The target is CutA, a divalent-cation tolerance protein from a Saprospiraceae bacterium, and the binder is an antibody Fv.

Target sequence: MIESRKILILYCPVPDEEIALQLGSKLVHLRLAACTQYWPVTSQFFWEGQAQKEGEYILWVKTFVELGMRAQNFLTENHPYRTACILTLHASVNEAYYSWMKTELGE

Starting binder: VH: EVKLLESGGGLVKPGGSLKLSCTASGIKIRRYEMSWVRQIPEKRLEWVASIRDGGDIEYPDSVAGRFTISRDNVRNILYLQMSSLRSEDTALYYCARFFFEQYWGQGTLVTVSS VL: DIVMTQAAFSNPVTLGTSASISCRSTKSVSKNEFKTNLYWYLQKPGQSPQLLIYQADFRASGVPNRFSSSGSGTDFTLRISRVEAEDVGVYYCAQSQEIPYTFGGGTKLEIK

The two are predicted to dock like this:
Amino acid sequence: MIESRKILILYCPVPDEEIALQLGSKLVHLRLAACTQYWPVTSQFFWEGQAQKEGEYILWVKTFVELGMRAQNFLTENHPYRTACILTLHASVNEAYYSWMKTELGE
Amino acid sequence: EVKLLESGGGLVKPGGSLKLSCTASGIKIRRYEMSWVRQIPEKRLEWVASIRDGGDIEYPDSVAGRFTISRDNVRNILYLQMSSLRSEDTALYYCARFFFEQYWGQGTLVTVSS
Amino acid sequence: DIVMTQAAFSNPVTLGTSASISCRSTKSVSKNEFKTNLYWYLQKPGQSPQLLIYQADFRASGVPNRFSSSGSGTDFTLRISRVEAEDVGVYYCAQSQEIPYTFGGGTKLEIK
Repeated sequence: MIESRKILILYCPVPDEEIALQLGSKLVHLRLAACTQYWPVTSQFFWEGQAQKEGEYILWVKTFVELGMRAQNFLTENHPYRTACILTLHASVNEAYYSWMKTELGE
Repeated sequence: EVKLLESGGGLVKPGGSLKLSCTASGIKIRRYEMSWVRQIPEKRLEWVASIRDGGDIEYPDSVAGRFTISRDNVRNILYLQMSSLRSEDTALYYCARFFFEQYWGQGTLVTVSS
Repeated sequence: DIVMTQAAFSNPVTLGTSASISCRSTKSVSKNEFKTNLYWYLQKPGQSPQLLIYQADFRASGVPNRFSSSGSGTDFTLRISRVEAEDVGVYYCAQSQEIPYTFGGGTKLEIK
């Protein structure tokens, strides 16, 4: 069933590569994520009435639903932004990858 | 590589004013908590100001109303405006990123003396 | 205010042996499962403070694994295994649990 291979993805903008590396590595070592990835992006937004265009990194976190709250709490507590964005995405993954994730996270 | 370089220290008379600068490279200071910390060489370290992402500012009672932290996010410079200076403000002033792995400058000396 | 207390001097140690430096706070600096707002620094003569340990548990980049921290709540210990001559200096603990942020008075590491 698709629900039996359901995973959670957290999408979390961070200010630079150092933070993406540190948070991602810690999530994996704490067994709150099976895998984390990051890539550079350009963000566009208004701030205090002024248009902004700035470089950031996206931290991409692959985990299970039952670990999602703890992973989100870790990111919130360790994020440099006062108000961090942590998008929660629900996904289904291929069986082989799902089985690997269960092995790494003990589920 | 992250570098923080303080400047603007010097000799000033009691009641005077001085503005310190901290030029940062390798990080965007607007995205982190940035702080000033001071030290008399044989005394303990004393935190004196912080500014966070979003602009929240904090001071201890010892300097509140006399010191103002600010930053220029375009030029990536942190400032400490000091006024009504007292002899007990004599110290080496460090600029620091207070987040995760902290980065500290080498300090700029402020001497308040008659 | 949270007061951070350290002894001014460590017990003198022989090079290659271990040393321990204690820090106590007047209120808990453990926030939750993931965050303890306690930091350890080394200040060598003529230098700015160097971060050793952040959030009570994590070594800063470039810090040898012979440095470790233990403890929780109000009592913390920095341990240095296999002390080297370069480890000489003053060790500070600090808290960021609540404003004002405060530092301990420092502990000078002495080598026999």

The site spans helical residues from E18 to L30 and from R70 to N78, loops bearing P15, D16 and H79 to R82, and strands bearing W47 and E54 to E56. Binder residues are prefixed HC (heavy chain) or LC (light chain) and numbered sequentially along each chain; unprefixed residues are the target's. All structures and binding outcomes here are computed, and none is measured experimentally. Each variant is compared with its parent, the best design so far.

For HC Y103H with LC F58W, the predicted outcome is essentially unchanged affinity. The CDR-H3 tyrosine's hydrogen bond to E18 is lost, while the larger CDR-L2 ring extends its contact from K26 to L23, F74 and N78. These effects may cancel, and the starting design remains the parent.

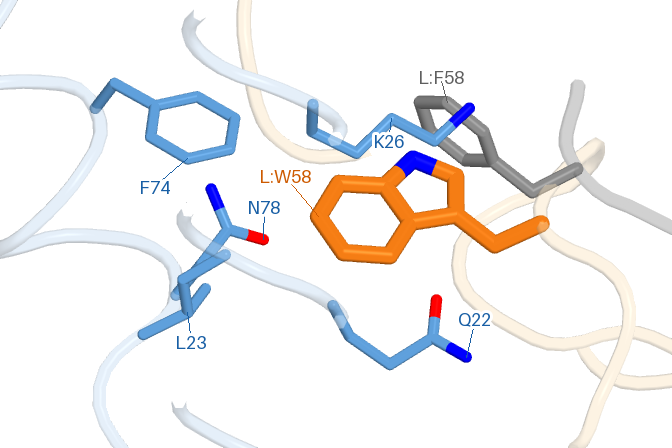
LC F58W beside Q22, L23, K26, F74 and N78, with the old side chain gray, the new one orange and target residues blue. Here and below, any dashes link polar atoms that lie close in one sampled model; only those that persist from model to model count as bonds in the text.

The HC G54D, LC N32Q variant is thought to be better able to bind the target. In CDR-H2, a glycine that only grazes W47 becomes an aspartate that rests against it and forms a salt bridge with R82. In CDR-L1, glutamine still touches E77 but lacks the asparagine's hydrogen bond, and LC K31 loses its salt bridge to E77. The new charge pair is the likelier source of the gain, and both mutations are carried forward.

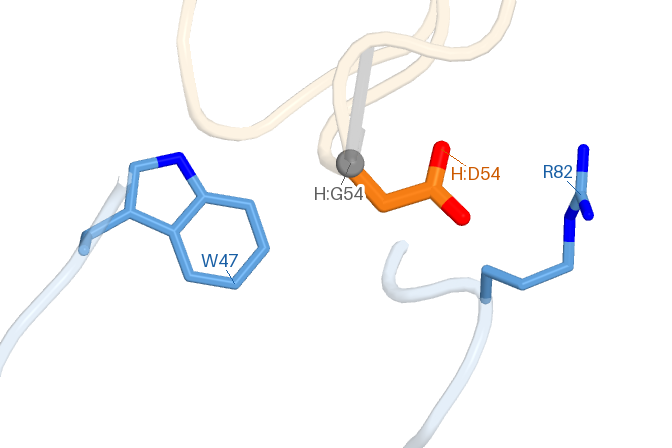
HC G54D with W47 and R82.

With HC R31N and HC D53W, modelled recognition is poorer than in the parent. The neutral asparagine in CDR-H1 hydrogen-bonds to D16 but gives up the arginine's salt bridge with E54. Tryptophan keeps contact with Y81 but loses the aspartate's hydrogen bond to the R82 backbone, and the HC D54 salt bridge also disappears. Weaker charge pairing may explain the decline.

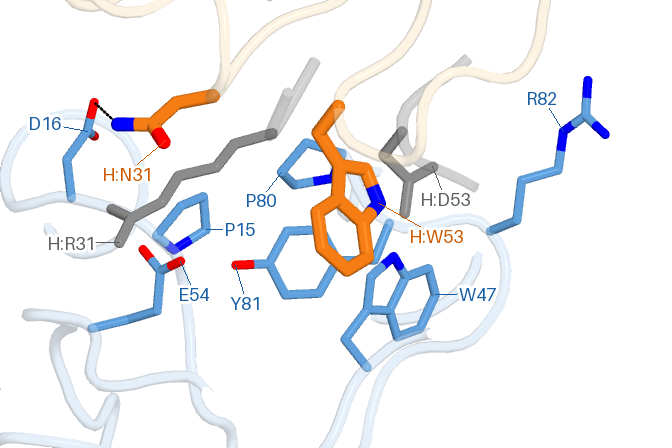
HC R31N and HC D53W among P15, D16, W47, E54, P80, Y81 and R82.

Carrying HC R31K and LC Q32S, the Fv is predicted to be a stronger binder. Lysine gives up arginine's hydrogen bonds to the P15 and G55 backbone, but pairs with both E54 and E56 and hydrogen-bonds to Y81. The short serine restores a hydrogen bond to E77. Either could contribute, and this variant becomes the parent.

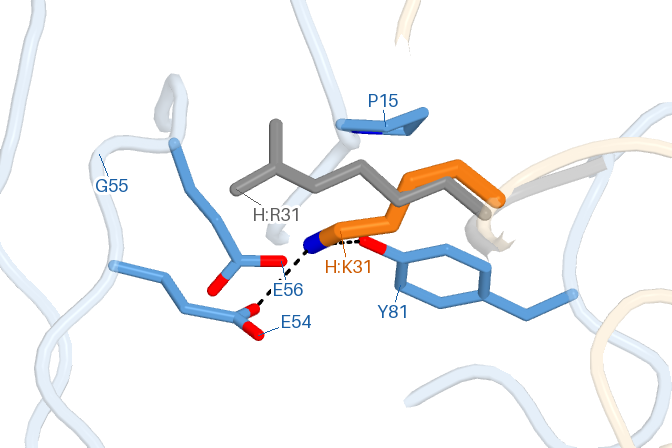
HC R31K with P15, E54, G55, E56 and Y81.

With HC R52H and LC F58Y, computed binding improves. The CDR-H2 arginine holds a positive charge close to R82, whereas histidine, probably neutral, keeps the contact and adds a hydrogen bond. The tyrosine lies against K26 as the phenylalanine does. Relief of repulsion is the more apparent explanation, although it is not isolated, and both mutations enter the parent.

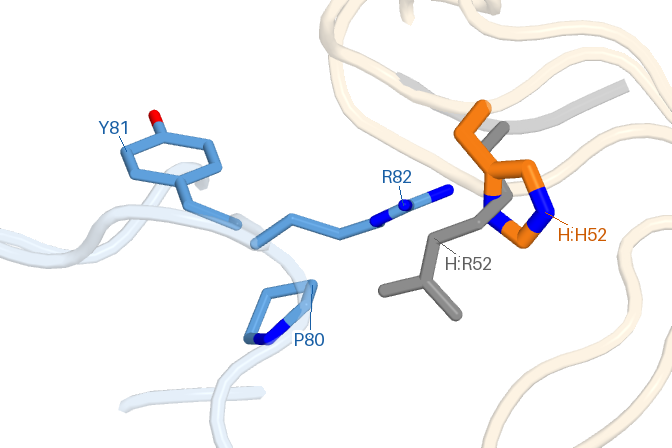
HC R52H beside P80, Y81 and R82.

Under HC F100S and LC S30V, the interface is expected to be about as strong as before. Serine abandons the CDR-H3 ring's contacts with Q22, L23 and N78 and only brushes K26, while neither residue at LC 30 engages the target consistently. The contacts do not explain why losing the ring costs so little. The parent is retained.

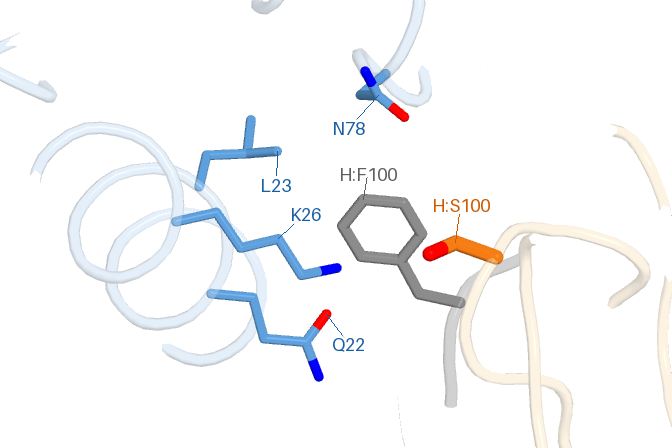
HC F100S with Q22, L23, K26 and N78.

For HC D54L with LC F34Y, the prediction is a large loss of affinity. Leucine cannot form the salt bridge with R82 and makes only glancing contacts. In CDR-L1, tyrosine keeps the phenylalanine's contacts with L30, L32, R70 and F74, loses N73 and hydrogen-bonds to R70. The missing charge is the more obvious suspect, though the added hydroxyl may also suit this largely nonpolar patch poorly.

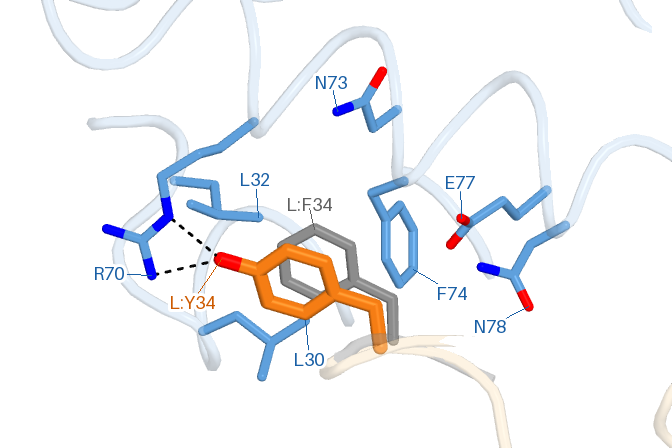
LC F34Y among L30, L32, R70, N73, F74, E77 and N78.

The HC H52Y, LC F34L variant is thought to be less able to bind. Tyrosine still lies against R82 but lacks the histidine's hydrogen bond. Leucine reaches only F74, suggesting that a nonpolar side chain needs the breadth of a ring to cover this patch. Either loss could be responsible.

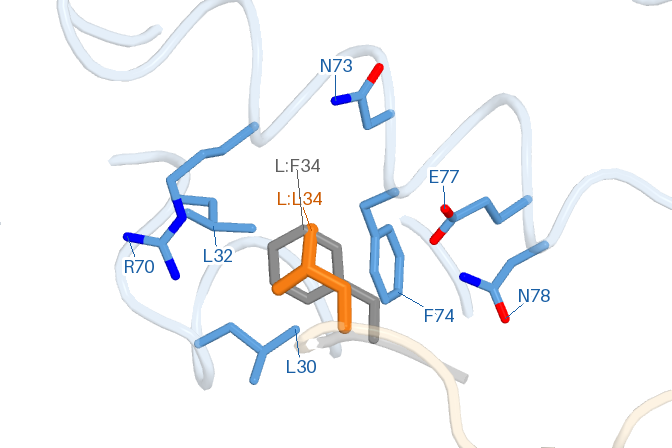
LC F34L with L30, L32, R70, N73, F74, E77 and N78.

When HC H52Y is paired with HC D53N, predicted recognition is poorer than in the parent. Asparagine preserves the aspartate's contact with Y81 and its hydrogen bond to the R82 backbone, while tyrosine again lacks the histidine's bond. This points toward HC 52, but removing a negative charge near R82 may matter as well.

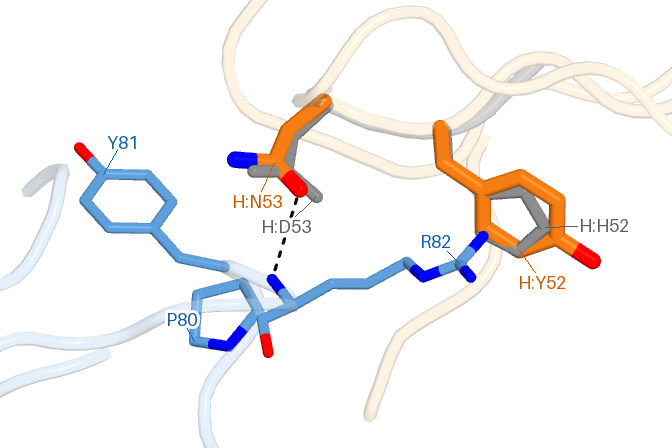
HC D53N and HC H52Y beside P80, Y81 and R82.

Carrying LC Q97L and LC I99V, the Fv is expected to bind much like its parent. Neither CDR-L3 position makes a persistent contact before or after mutation, which plausibly accounts for the result. Neither change is kept.

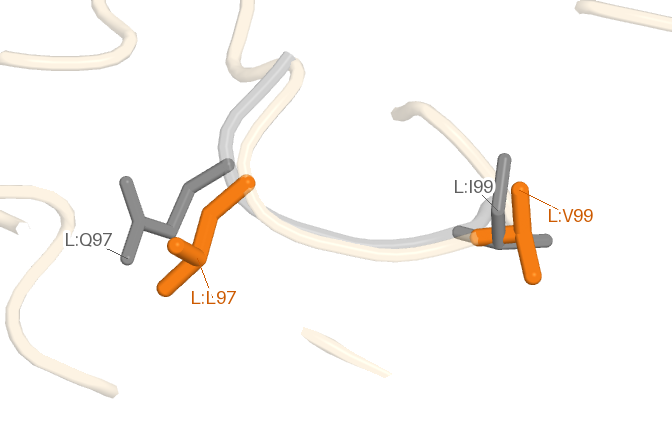
LC Q97L and LC I99V, with no target residue near enough to be drawn.

With HC F100S and LC I99V, modelled binding holds steady. Serine again replaces the ring's contacts with marginal ones, here to Q22 and K26, and the valine stays clear of the target. The parent stands, and the repeated result suggests that HC F100 contributes less than its contacts imply.

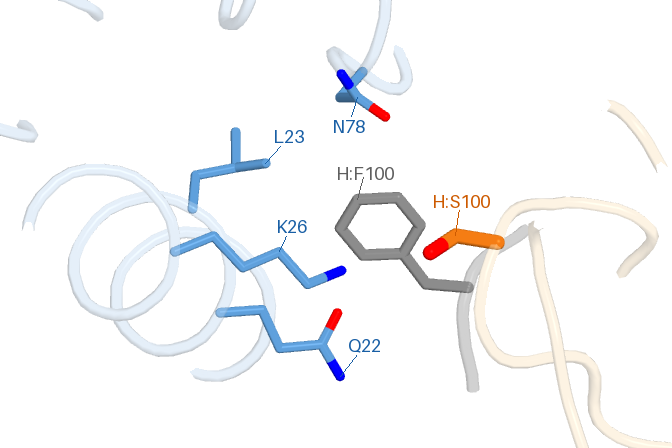
HC F100S near Q22, L23, K26 and N78.

Under HC D53Y and HC Y103K, the interface is predicted to become much weaker. The new tyrosine touches W47 as well as Y81, but loses the hydrogen bond to the R82 backbone. Lysine does not replace the bond from HC Y103 to E18, despite its complementary charge. Since losing that bond is tolerated in the HC Y103H variant, the bulky ring at HC 53 may be more costly, although the lysine could do harm of its own.

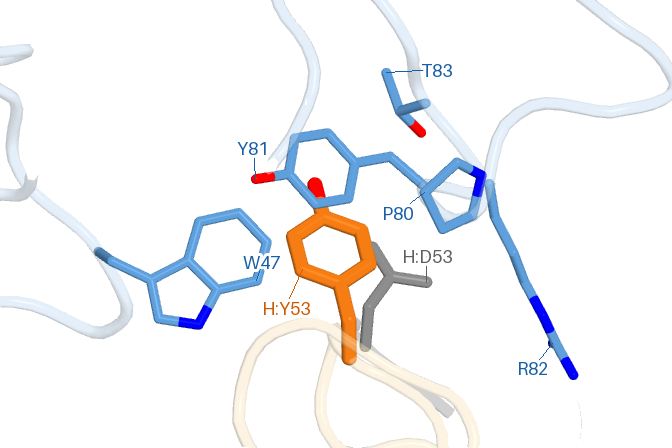
HC D53Y with W47, P80, Y81, R82 and T83.

For HC K31R with HC H52R, the computed outcome is a loss of affinity. Both mutations restore starting residues. HC R31 regains its backbone hydrogen bonds but loses E56 and Y81, and HC R52 again sets like charge against R82. At least one of the earlier heavy-chain substitutions therefore appears to matter in its own right.

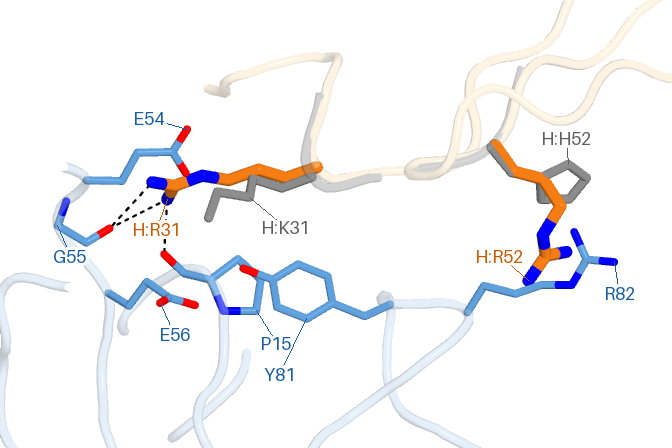
HC K31R and HC H52R with P15, E54, G55, E56, Y81 and R82.

The HC D54Y, HC R97L variant is thought to be far less able to bind. Tyrosine trades the salt bridge with R82 for contact with F45 and W47, and leucine in CDR-H3 removes the salt bridge with E18. HC K31 also loses its pairing with E54. Aromatic contact and a new bridge from HC E58 to R82 apparently cannot compensate.

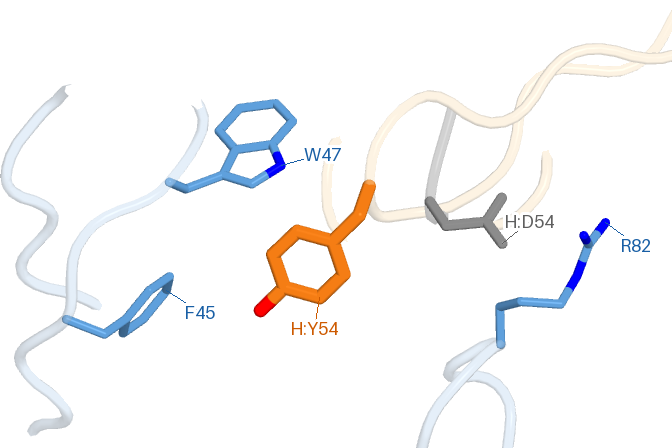
HC D54Y beside F45, W47 and R82.

With LC F34D and LC Y54Q, modelled recognition is far poorer than in the parent. Aspartate, presumably ill suited to L30, L32 and F74, keeps none of the phenylalanine's contacts. Glutamine loses both the framework tyrosine's packing against K26 and its hydrogen bond there. LC S32 and LC Y58 also disengage, suggesting a general loosening of the light chain's hold.

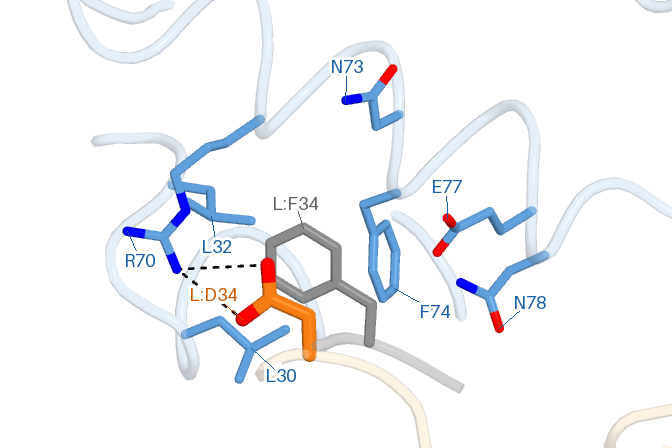
LC F34D with L30, L32, R70, N73, F74, E77 and N78.

The best design overall carries HC R31K, HC R52H, HC G54D, LC N32S and LC F58Y. It is predicted to bind far better than the starting Fv, and its interface is modelled with confidence.

Final binder: VH: EVKLLESGGGLVKPGGSLKLSCTASGIKIRKYEMSWVRQIPEKRLEWVASIHDDGDIEYPDSVAGRFTISRDNVRNILYLQMSSLRSEDTALYYCARFFFEQYWGQGTLVTVSS VL: DIVMTQAAFSNPVTLGTSASISCRSTKSVSKSEFKTNLYWYLQKPGQSPQLLIYQADYRASGVPNRFSSSGSGTDFTLRISRVEAEDVGVYYCAQSQEIPYTFGGGTKLEIK

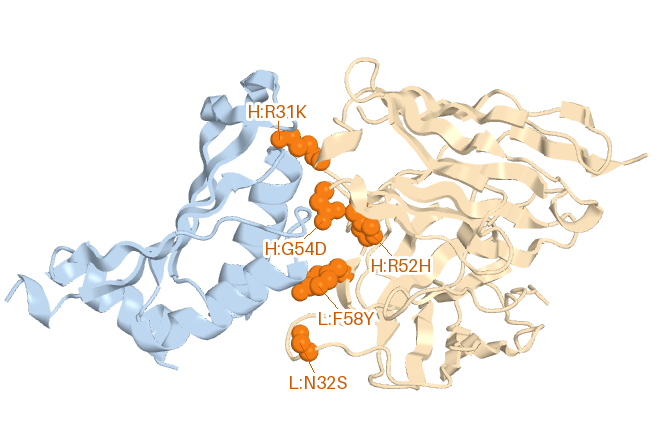
The final complex, with the target pale blue, the binder pale orange and side chains that differ from the start as orange spheres.

Because the mutations come in pairs, the preferences of individual positions remain inferences. The predictions favor an acidic, hydrogen-bonding CDR-H2 around R82, with histidine at HC 52 and aspartates at HC 53 and HC 54. They also favor lysine at HC 31 facing E54 and E56, and serine at LC 32 bonding to E77. On the helices, they favor keeping phenylalanine at LC 34 against L30, L32 and F74, tyrosine at LC 54 against K26, and arginine at HC 97 opposite E18. HC Y32 and HC F99 cover the surface around I19 and P80 but are untested, whereas HC 100 and the distant CDR-L3 positions appear tolerant. The predictions argue against placing positive charge beside R82, exchanging the CDR-H2 aspartates for bulky hydrophobic residues, and shrinking or charging the side chain at LC 34.